Designing a minibinder against a rhodanese-related sulfurtransferase

The target was a rhodanese-related sulfurtransferase from Actinomycetes, possibly a single domain of the protein.

Target sequence: MSSNEASLISPAQAAEAQATLIDVRSEKSRIEFGTIAAAIVVDKSDVQTEFGAQNRDRSEPIVVFCGSVKGSGPVVDELKELGYTNVSHIDGGYPAWKEQGLPTVS

Starting binder sequence: SEIEREFDAYFREIRKKYPKLSEVALMYAYDFADQAMELRGLSKKELEDLRKFVTAAVEEYARRQ

The two are predicted to dock like this:
Amino acid sequence: MSSNEASLISPAQAAEAQATLIDVRSEKSRIEFGTIAAAIVVDKSDVQTEFGAQNRDRSEPIVVFCGSVKGSGPVVDELKELGYTNVSHIDGGYPAWKEQGLPTVS
Amino acid sequence: SEIEREFDAYFREIRKKYPKLSEVALMYAYDFADQAMELRGLSKKELEDLRKFVTAAVEEYARRQ
């Protein structure tokens, strides 16, 4: 079982996780369909810059989401390589979150 | 980029052709386009094949609505 599959959580679990939610989708997708309330935007190319600082808490719980797990999986892997110990991503991505009627902002 | 502009024009055309297309179908199509934009070195033919594939997926969703 790959580390990506082991790190999957449902949209409902993500909503209850009290984690830093990271939207790594394109700007076009965010503008068109909104984002998760309380999520911060992190471009996939900026993960090292945003999360690689030596003094950043590696135990911080982080949930990544994209338009699908194909997009979020590599980000999960990158965060784990940076030493983050509590990293998950959303099964079904943003579409699953929105389809279930969980909070979004635009 | 050129591929971003092509998908922007494409999505404008799709909305015009299918004005009642569900939001879920559109999100699926946008996710596919986002992943295609992360690919590099795609030929003109490969881009056209991707557009046809995305169109087929959108049309299938529209039929199910």

Nothing was tested at the bench, so every structure and every effect on binding below is a computed prediction.

The first candidate changed the binder's Asp8 to Pro in helix 1, and Leu26 to Asp and Met27 to Thr in helix 2. The starting design, which served as the current lead, had no reliable pose on the target, so these residues had no known partners. The triple mutant was predicted to bind less avidly than the lead. It had no reliable pose either. Proline tends to disrupt helices, but no single edit could be blamed.

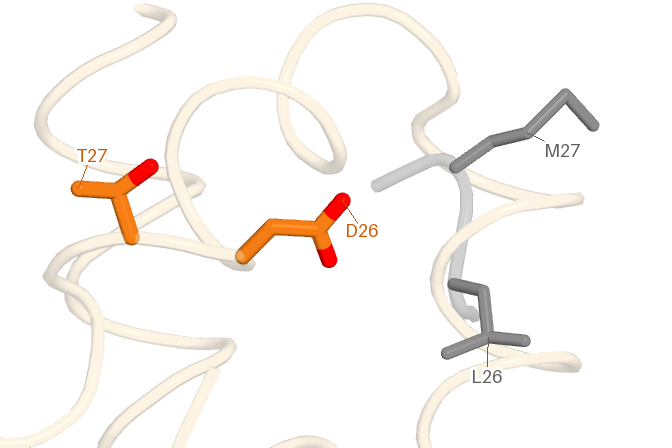
Leu26 to Asp and Met27 to Thr, with old side chains gray and new ones orange; target residues, blue in the close-ups, are too distant to appear here. These views use one predicted model apiece and draw its polar contacts as dashes; the description keeps to bonds found in a majority of the models.

The next candidate combined Glu4 to Gln in helix 1 with Met27 to Leu and Asp34 to Asn, again at positions without established contacts. The takeaway was that predicted binding deteriorated. Two negative charges were gone, but the placement remained uncertain and offered no explanation.

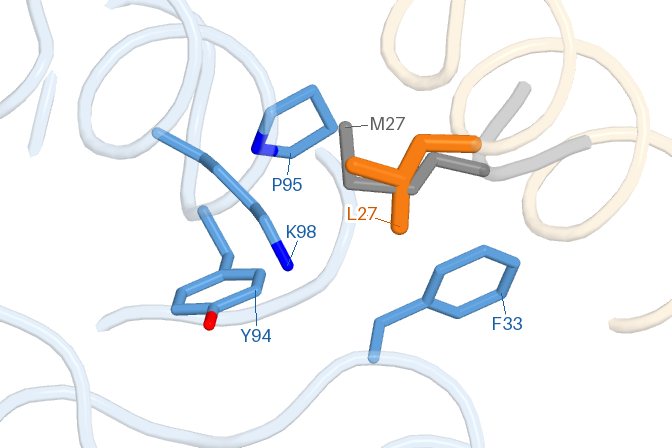
Met27 to Leu, with target Phe33, Tyr94, Pro95 and Lys98.

Met27 to Gln was tried alone, still with no known partner for the methionine. Modelled binding by this variant trailed that of the current lead. No dependable pose emerged, though the result hinted that a polar amide served less well here than a hydrophobic side chain.

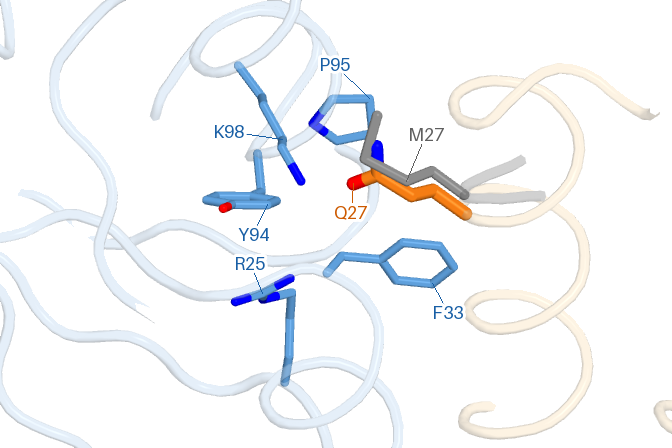
Met27 to Gln, with target Arg25, Phe33, Tyr94, Pro95 and Lys98.

Met27 to Ser, Tyr30 to Leu and Asp34 to Asn came together, all at helix 2 positions with no assigned contacts. The expectation was that they would weaken binding. Two large side chains had shrunk, but without a trustworthy pose the cause stayed unknown.

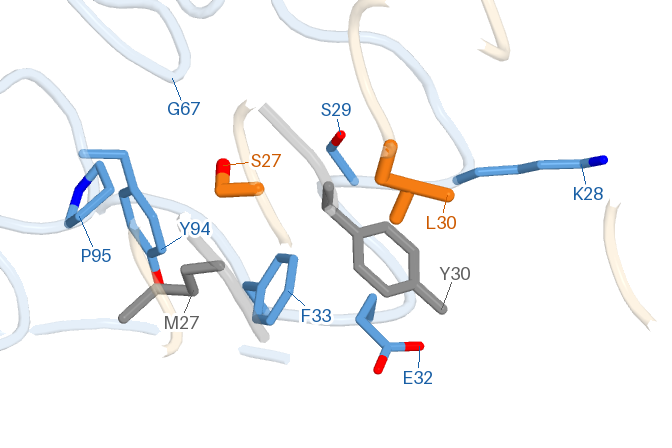
Met27 to Ser and Tyr30 to Leu, with target residues including Lys28, Glu32, Phe33 and Pro95.

Another candidate changed Leu21 to Asn, in the loop before helix 2, along with Asp34 to Glu and Gln35 to Val. None of the old residues had a defined partner. This mutant was predicted to bind far more avidly, and it became the current lead with all three edits carried forward. A credible pose appeared, with helix 2 lying against the target. Glu34 hydrogen-bonded to target Ser26 and Ser29, Asn21 grazed target Glu99, and Val35 lay lightly against target Ser68, Lys70 and Gly71. Glutamate reaches one carbon farther than aspartate, which may have brought the serines within range, but the credit belonged to the set.

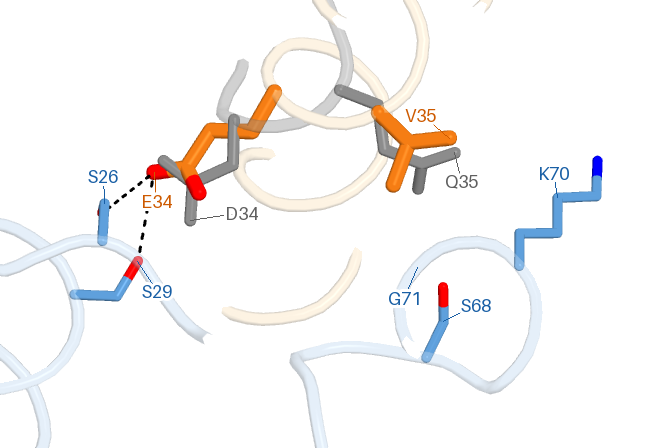
Asp34 to Glu and Gln35 to Val, with target Ser26, Ser29, Ser68, Lys70 and Gly71.

Met27 to Gln was then tried in this new setting, where the methionine nestled against target Phe33, Tyr94, Pro95 and Lys98. The upshot was that computed binding deteriorated. Glutamine kept only Phe33 and Pro95, and binder Glu23 lost its packing against target Lys98. This largely nonpolar patch probably suited methionine's flexible thioether better than an amide, which gives up favorable bonds to water on burial.

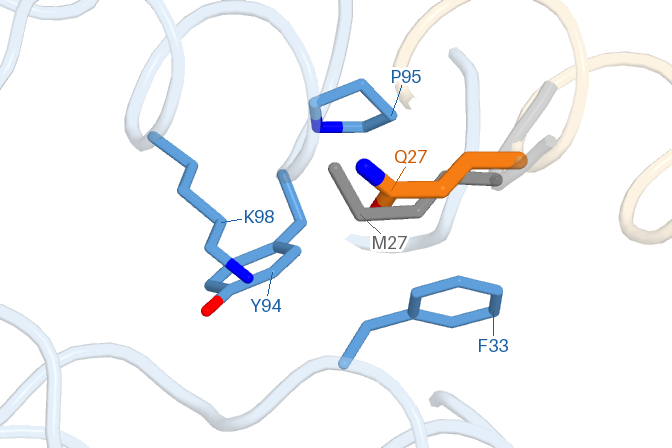
Met27 to Gln, with target Phe33, Tyr94, Pro95 and Lys98.

Met27 to Tyr put an aromatic ring in place of the methionine that lay on the same patch. Predicted binding trailed far behind that of the current lead. The complex lost its well-defined pose. Size alone was evidently not enough, and a rigid ring with a polar tip may not have fitted where methionine could bend.

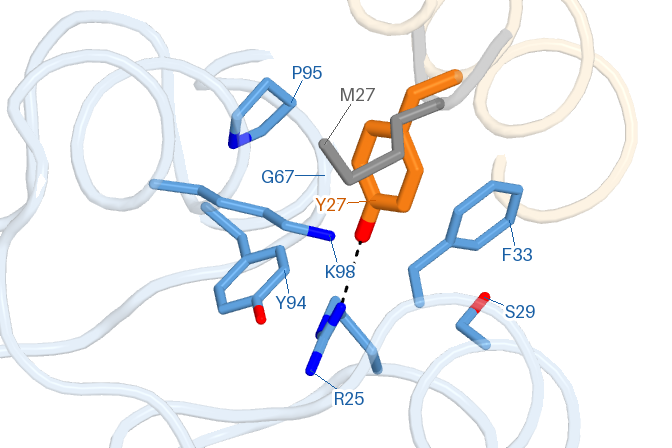
Met27 to Tyr, with target residues including Phe33, Tyr94, Pro95 and Lys98.

The following candidate joined Met27 to Glu, Tyr28 to Ala and Glu34 to Gly. Besides Met27 on its patch, this involved Tyr28, which rested on target Gly92 and Pro95 and hydrogen-bonded to the Gly92 backbone, and Glu34, which held target Ser26 and Ser29. The forecast was that these edits would greatly weaken binding. No reliable pose survived. A charge at the nonpolar patch, a missing ring and lost hydrogen bonds could each have contributed.

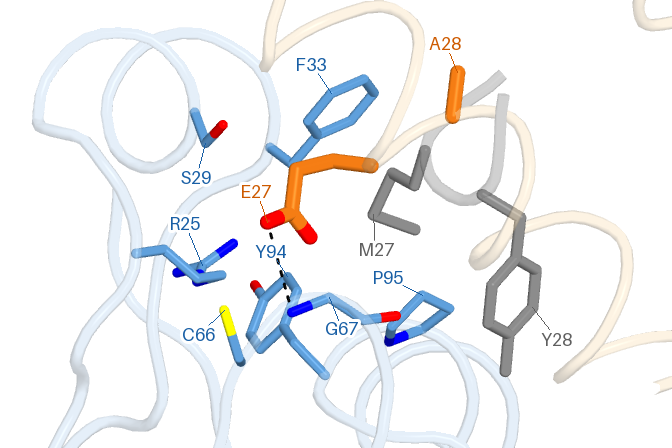
Met27 to Glu and Tyr28 to Ala, with target residues including Phe33, Gly67, Tyr94 and Pro95.

Asp31 to Asn altered a helix 2 residue that sat against target Gly67 and Ser68, hydrogen-bonding to the backbone of the first and also to the second. The mutant was expected to bind less avidly than the current lead. Asparagine still touched Gly67 and bonded to Ser68, but lost the backbone bond and the packing on Ser68. The two side chains are nearly the same size, so this target loop probably preferred the charged carboxylate, whose oxygens both accept hydrogen bonds.

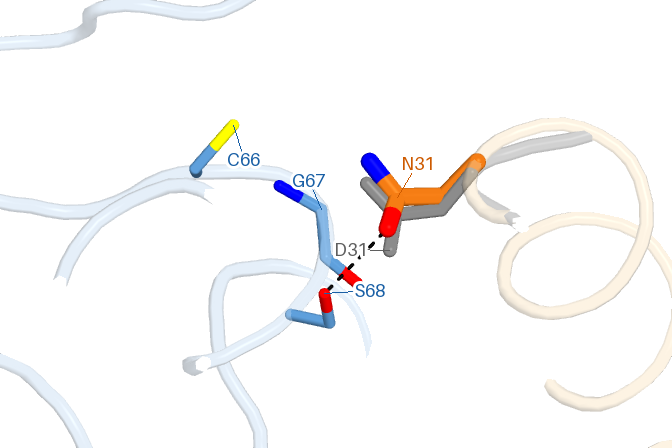
Asp31 to Asn, with target Cys66, Gly67 and Ser68.

Val24 to Lys replaced a small helix 2 side chain that leaned on target Glu99. The takeaway here was that predicted binding deteriorated sharply. Lysine formed a salt bridge with Glu99 and reached target Pro95, and binder Asn21 gained a hydrogen bond to Glu99. However, binder Tyr18 came off Glu99, and binder Tyr28 lost its packing on target Gly92. The new polar contacts apparently did not repay the disturbed packing; exposed salt bridges often add little because water competes for both charges.

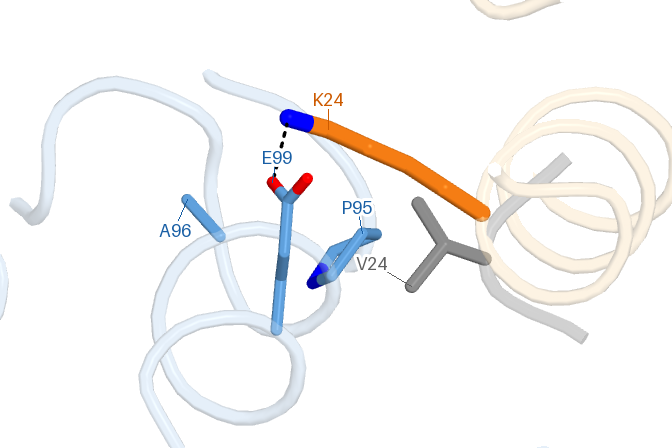
Val24 to Lys, with target Pro95, Ala96 and Glu99.

Glu38 to Pro changed a helix 2 residue that lay against target Lys44 and formed a salt bridge with it. Modelled binding fell short of the current lead's. Proline made no lasting contact, and binder Asp31 lost its bond to the target's Gly67 backbone. Losing the charge pair may have mattered, as may strain in the helix, since proline lacks the backbone NH for helical hydrogen bonding.

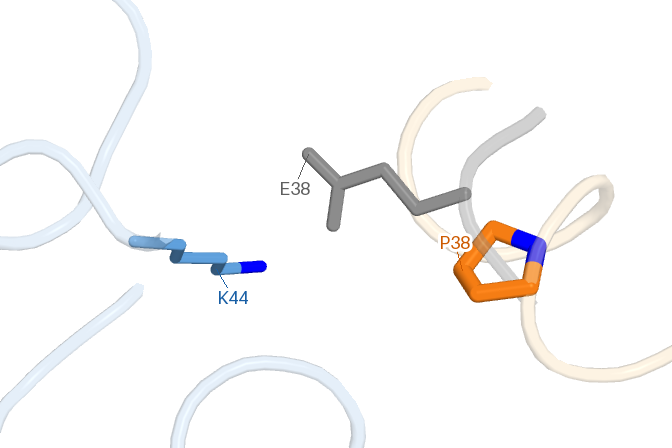
Glu38 to Pro, with target Lys44.

Tyr18 to Lys was an edit in the binder's loop, where the tyrosine rested on target Glu99. The prediction was that it would weaken binding greatly. The variant could no longer be placed with confidence, despite offering a positive charge near a glutamate. The ring may have mattered for packing or for shaping the loop, though its modest contact did not explain so large a loss.

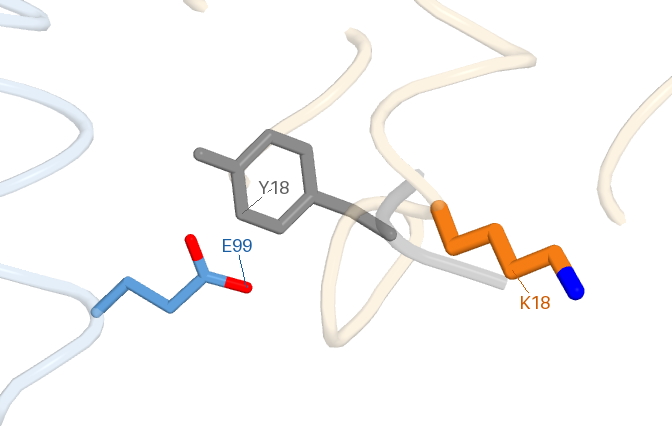
Tyr18 to Lys, with target Glu99.

Asp31 to Leu, Glu34 to Ala and Val35 to Ile were made together. The two acids had bonded to target Gly67, Ser68, Ser26 and Ser29, while the valine only brushed the target around Lys70. This mutant was predicted to bind far less avidly than the current lead. It had no dependable pose. Nonpolar side chains could not supply the acids' hydrogen bonds, a likely cause, although the edits were not separated.

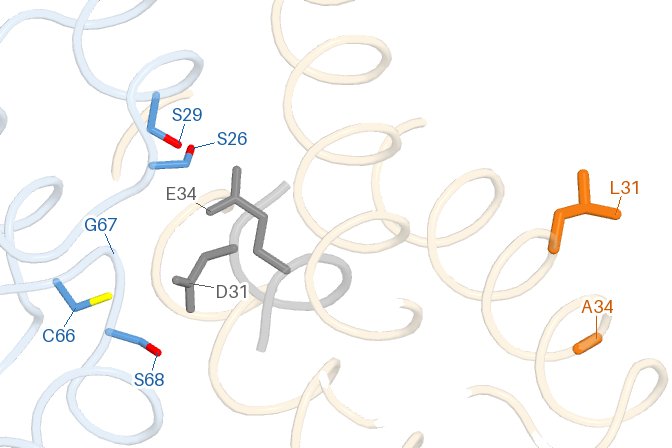
Asp31 to Leu and Glu34 to Ala, with target Ser26, Ser29, Cys66, Gly67 and Ser68.

Arg51 to Tyr lay in helix 3, where the arginine had no persistent contact with the target. The upshot was that computed binding improved greatly, and this candidate became the current lead, carrying Tyr51 forward. The tyrosine settled against target Lys28. Binder Tyr30 also gained packing on target Lys28 and Glu32, and binder Leu26 on target Phe33. A ring can lie along lysine's hydrocarbon stem, whereas arginine would tend to repel its charge, and this may have let the neighboring residues close in.

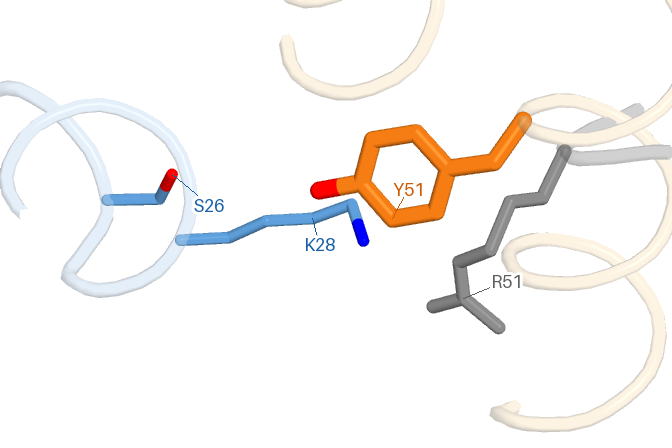
Arg51 to Tyr, with target Ser26 and Lys28.

The next candidate combined Val24 to Thr, Tyr30 to Ile and Asp31 to Ser. Val24 had touched target Glu99, Tyr30 had covered target Lys28, Glu32 and Phe33, and Asp31 had gripped target Gly67 and Ser68. Predicted binding lagged far behind that of the current lead. Thr24 stayed on Glu99, Ile30 kept only Phe33, and Ser31 bonded to Ser68 but not to the Gly67 backbone. Binder Tyr18 gained a hydrogen bond to Glu99, while binder Leu26, Met27 and Tyr28 each lost some packing. The interface seemed to have loosened broadly.

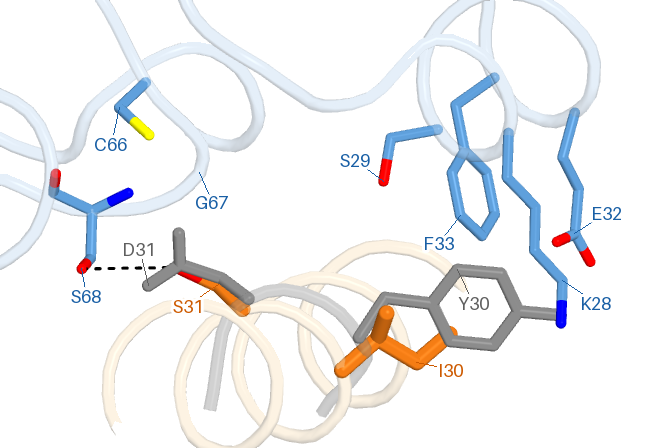
Tyr30 to Ile and Asp31 to Ser, with target residues including Lys28, Glu32, Phe33, Gly67 and Ser68.

Met27 to Gln was combined with Tyr30 to Ile and Asp31 to Ser, altering the residues that met the target's nonpolar patch, its Lys28 to Phe33 helix and its Gly67 loop. The expectation was that binding would weaken greatly. Gln27 lost target Tyr94 and Lys98, Ile30 and Ser31 behaved as in the previous candidate, and binder Tyr28 slipped off target Gly67. Losses at several sites probably added up.

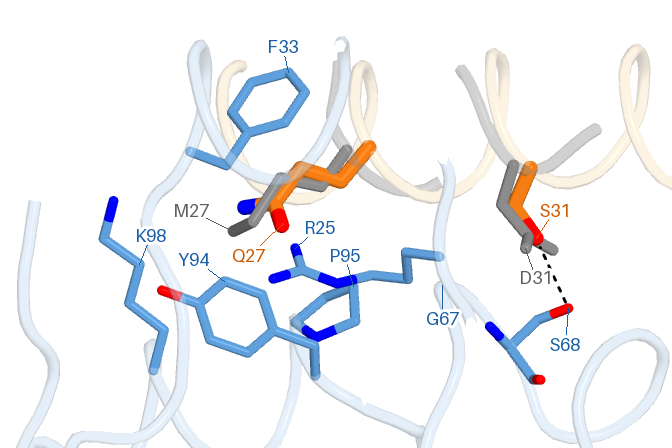
Met27 to Gln and Asp31 to Ser, with target residues including Phe33, Gly67, Ser68, Tyr94 and Pro95.

Asp31 to Ser was then made alone, replacing the carboxylate bonded to target Gly67 and Ser68. The mutant was predicted to bind far less avidly than the current lead. This time serine kept the Gly67 backbone bond but let go of Ser68. Binder Tyr18 gained a bond to target Glu99 and binder Val35 packed on target Gly71, while binder Leu26, Tyr28 and Tyr30 lost contacts. Neither serine nor asparagine had bonded to both loop residues at once, suggesting that aspartate's value lay in bridging them.

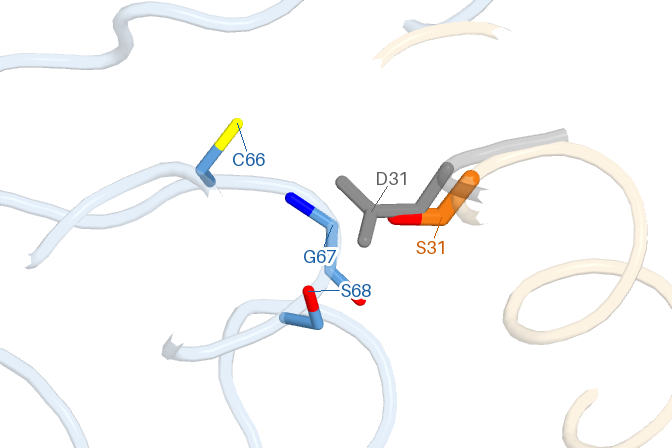
Asp31 to Ser, with target Cys66, Gly67 and Ser68.

Val24 to Thr, on its own, swapped a methyl for a hydroxyl on the side chain resting against target Glu99. The takeaway was that modelled binding deteriorated sharply. Thr24 and binder Tyr18 both gained hydrogen bonds to Glu99, but binder Leu26, Tyr28 and Tyr30 lost packing on target Phe33, Gly67 and Lys28, respectively. As with lysine, a polar bond here came with poorer packing elsewhere, perhaps because it drew the helix out of position.

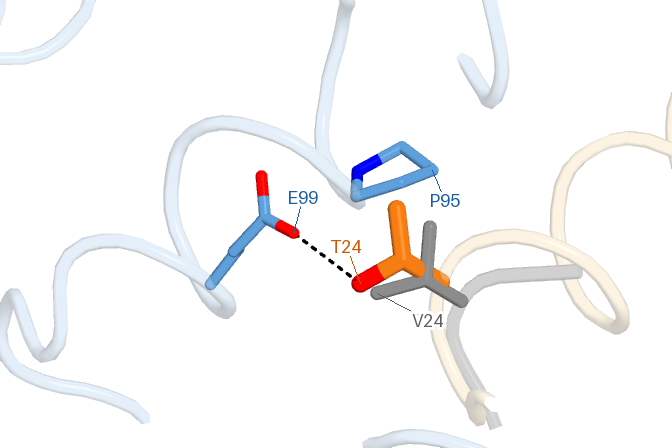
Val24 to Thr, with target Pro95 and Glu99.

Tyr30 to Ile was also tried alone, replacing the ring that spanned target Lys28, Glu32 and Phe33. Predicted binding trailed that of the current lead. Isoleucine reached only Phe33, and binder Tyr28 lost its contact with target Gly67. The shorter, branched side chain probably could not cover as much of the target's helix.

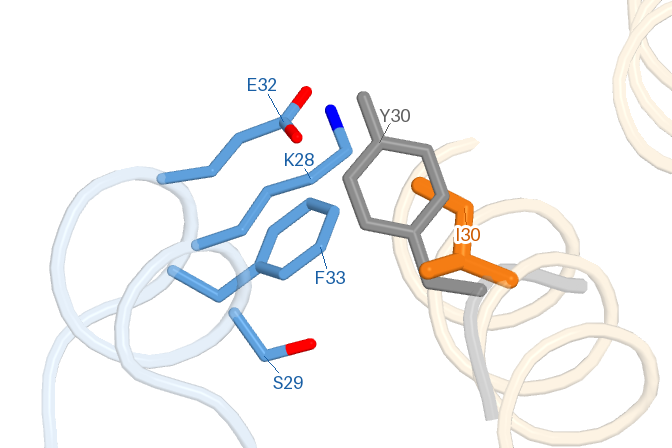
Tyr30 to Ile, with target Lys28, Ser29, Glu32 and Phe33.

The best design overall therefore carried Leu21 to Asn, Asp34 to Glu, Gln35 to Val and Arg51 to Tyr. It had a confidently modelled interface and was predicted to bind far better than the starting design.

Final binder sequence: SEIEREFDAYFREIRKKYPKNSEVALMYAYDFAEVAMELRGLSKKELEDLYKFVTAAVEEYARRQ

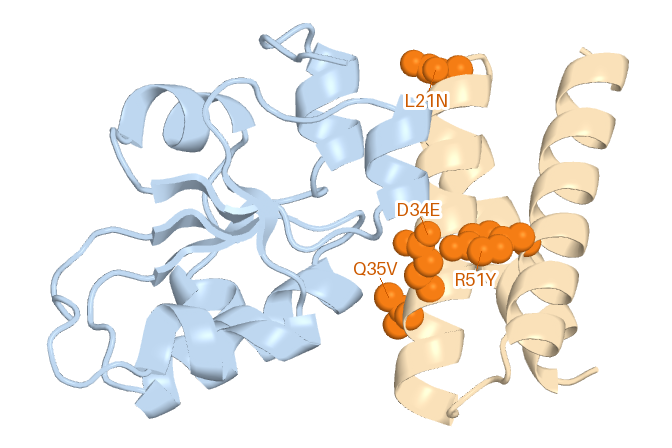
The final complex, with the target pale blue, the binder pale orange and the side chains that differ from the start as orange spheres.

On this target, the predictions favored a binder helix that combined close packing with well-placed acids. For packing, they favored flexible, hydrophobic Met27 on target Phe33, Tyr94, Pro95 and Lys98, small nonpolar Val24 and aromatic Tyr18 beside target Glu99, and the rings of Tyr30 and Tyr51 against target Lys28. Among the acids, they favored Asp31 bridging target Gly67 and Ser68, and Glu38 paired with target Lys44. Glu34 at target Ser26 and Ser29, Tyr28 at target Gly92 and Pro95, and Val35 at target Lys70 also formed part of the interface, but were only ever edited in groups. Glu23, paired with target Lys98, was never varied.

The predictions argued against an amide or a bulky ring at binder position 27, neutral replacements for Asp31, a shorter branched residue at 30 and proline at 38. They also disfavored lysine at 18, and lysine or threonine at 24, however attractive the nearby target Glu99 looked as a partner.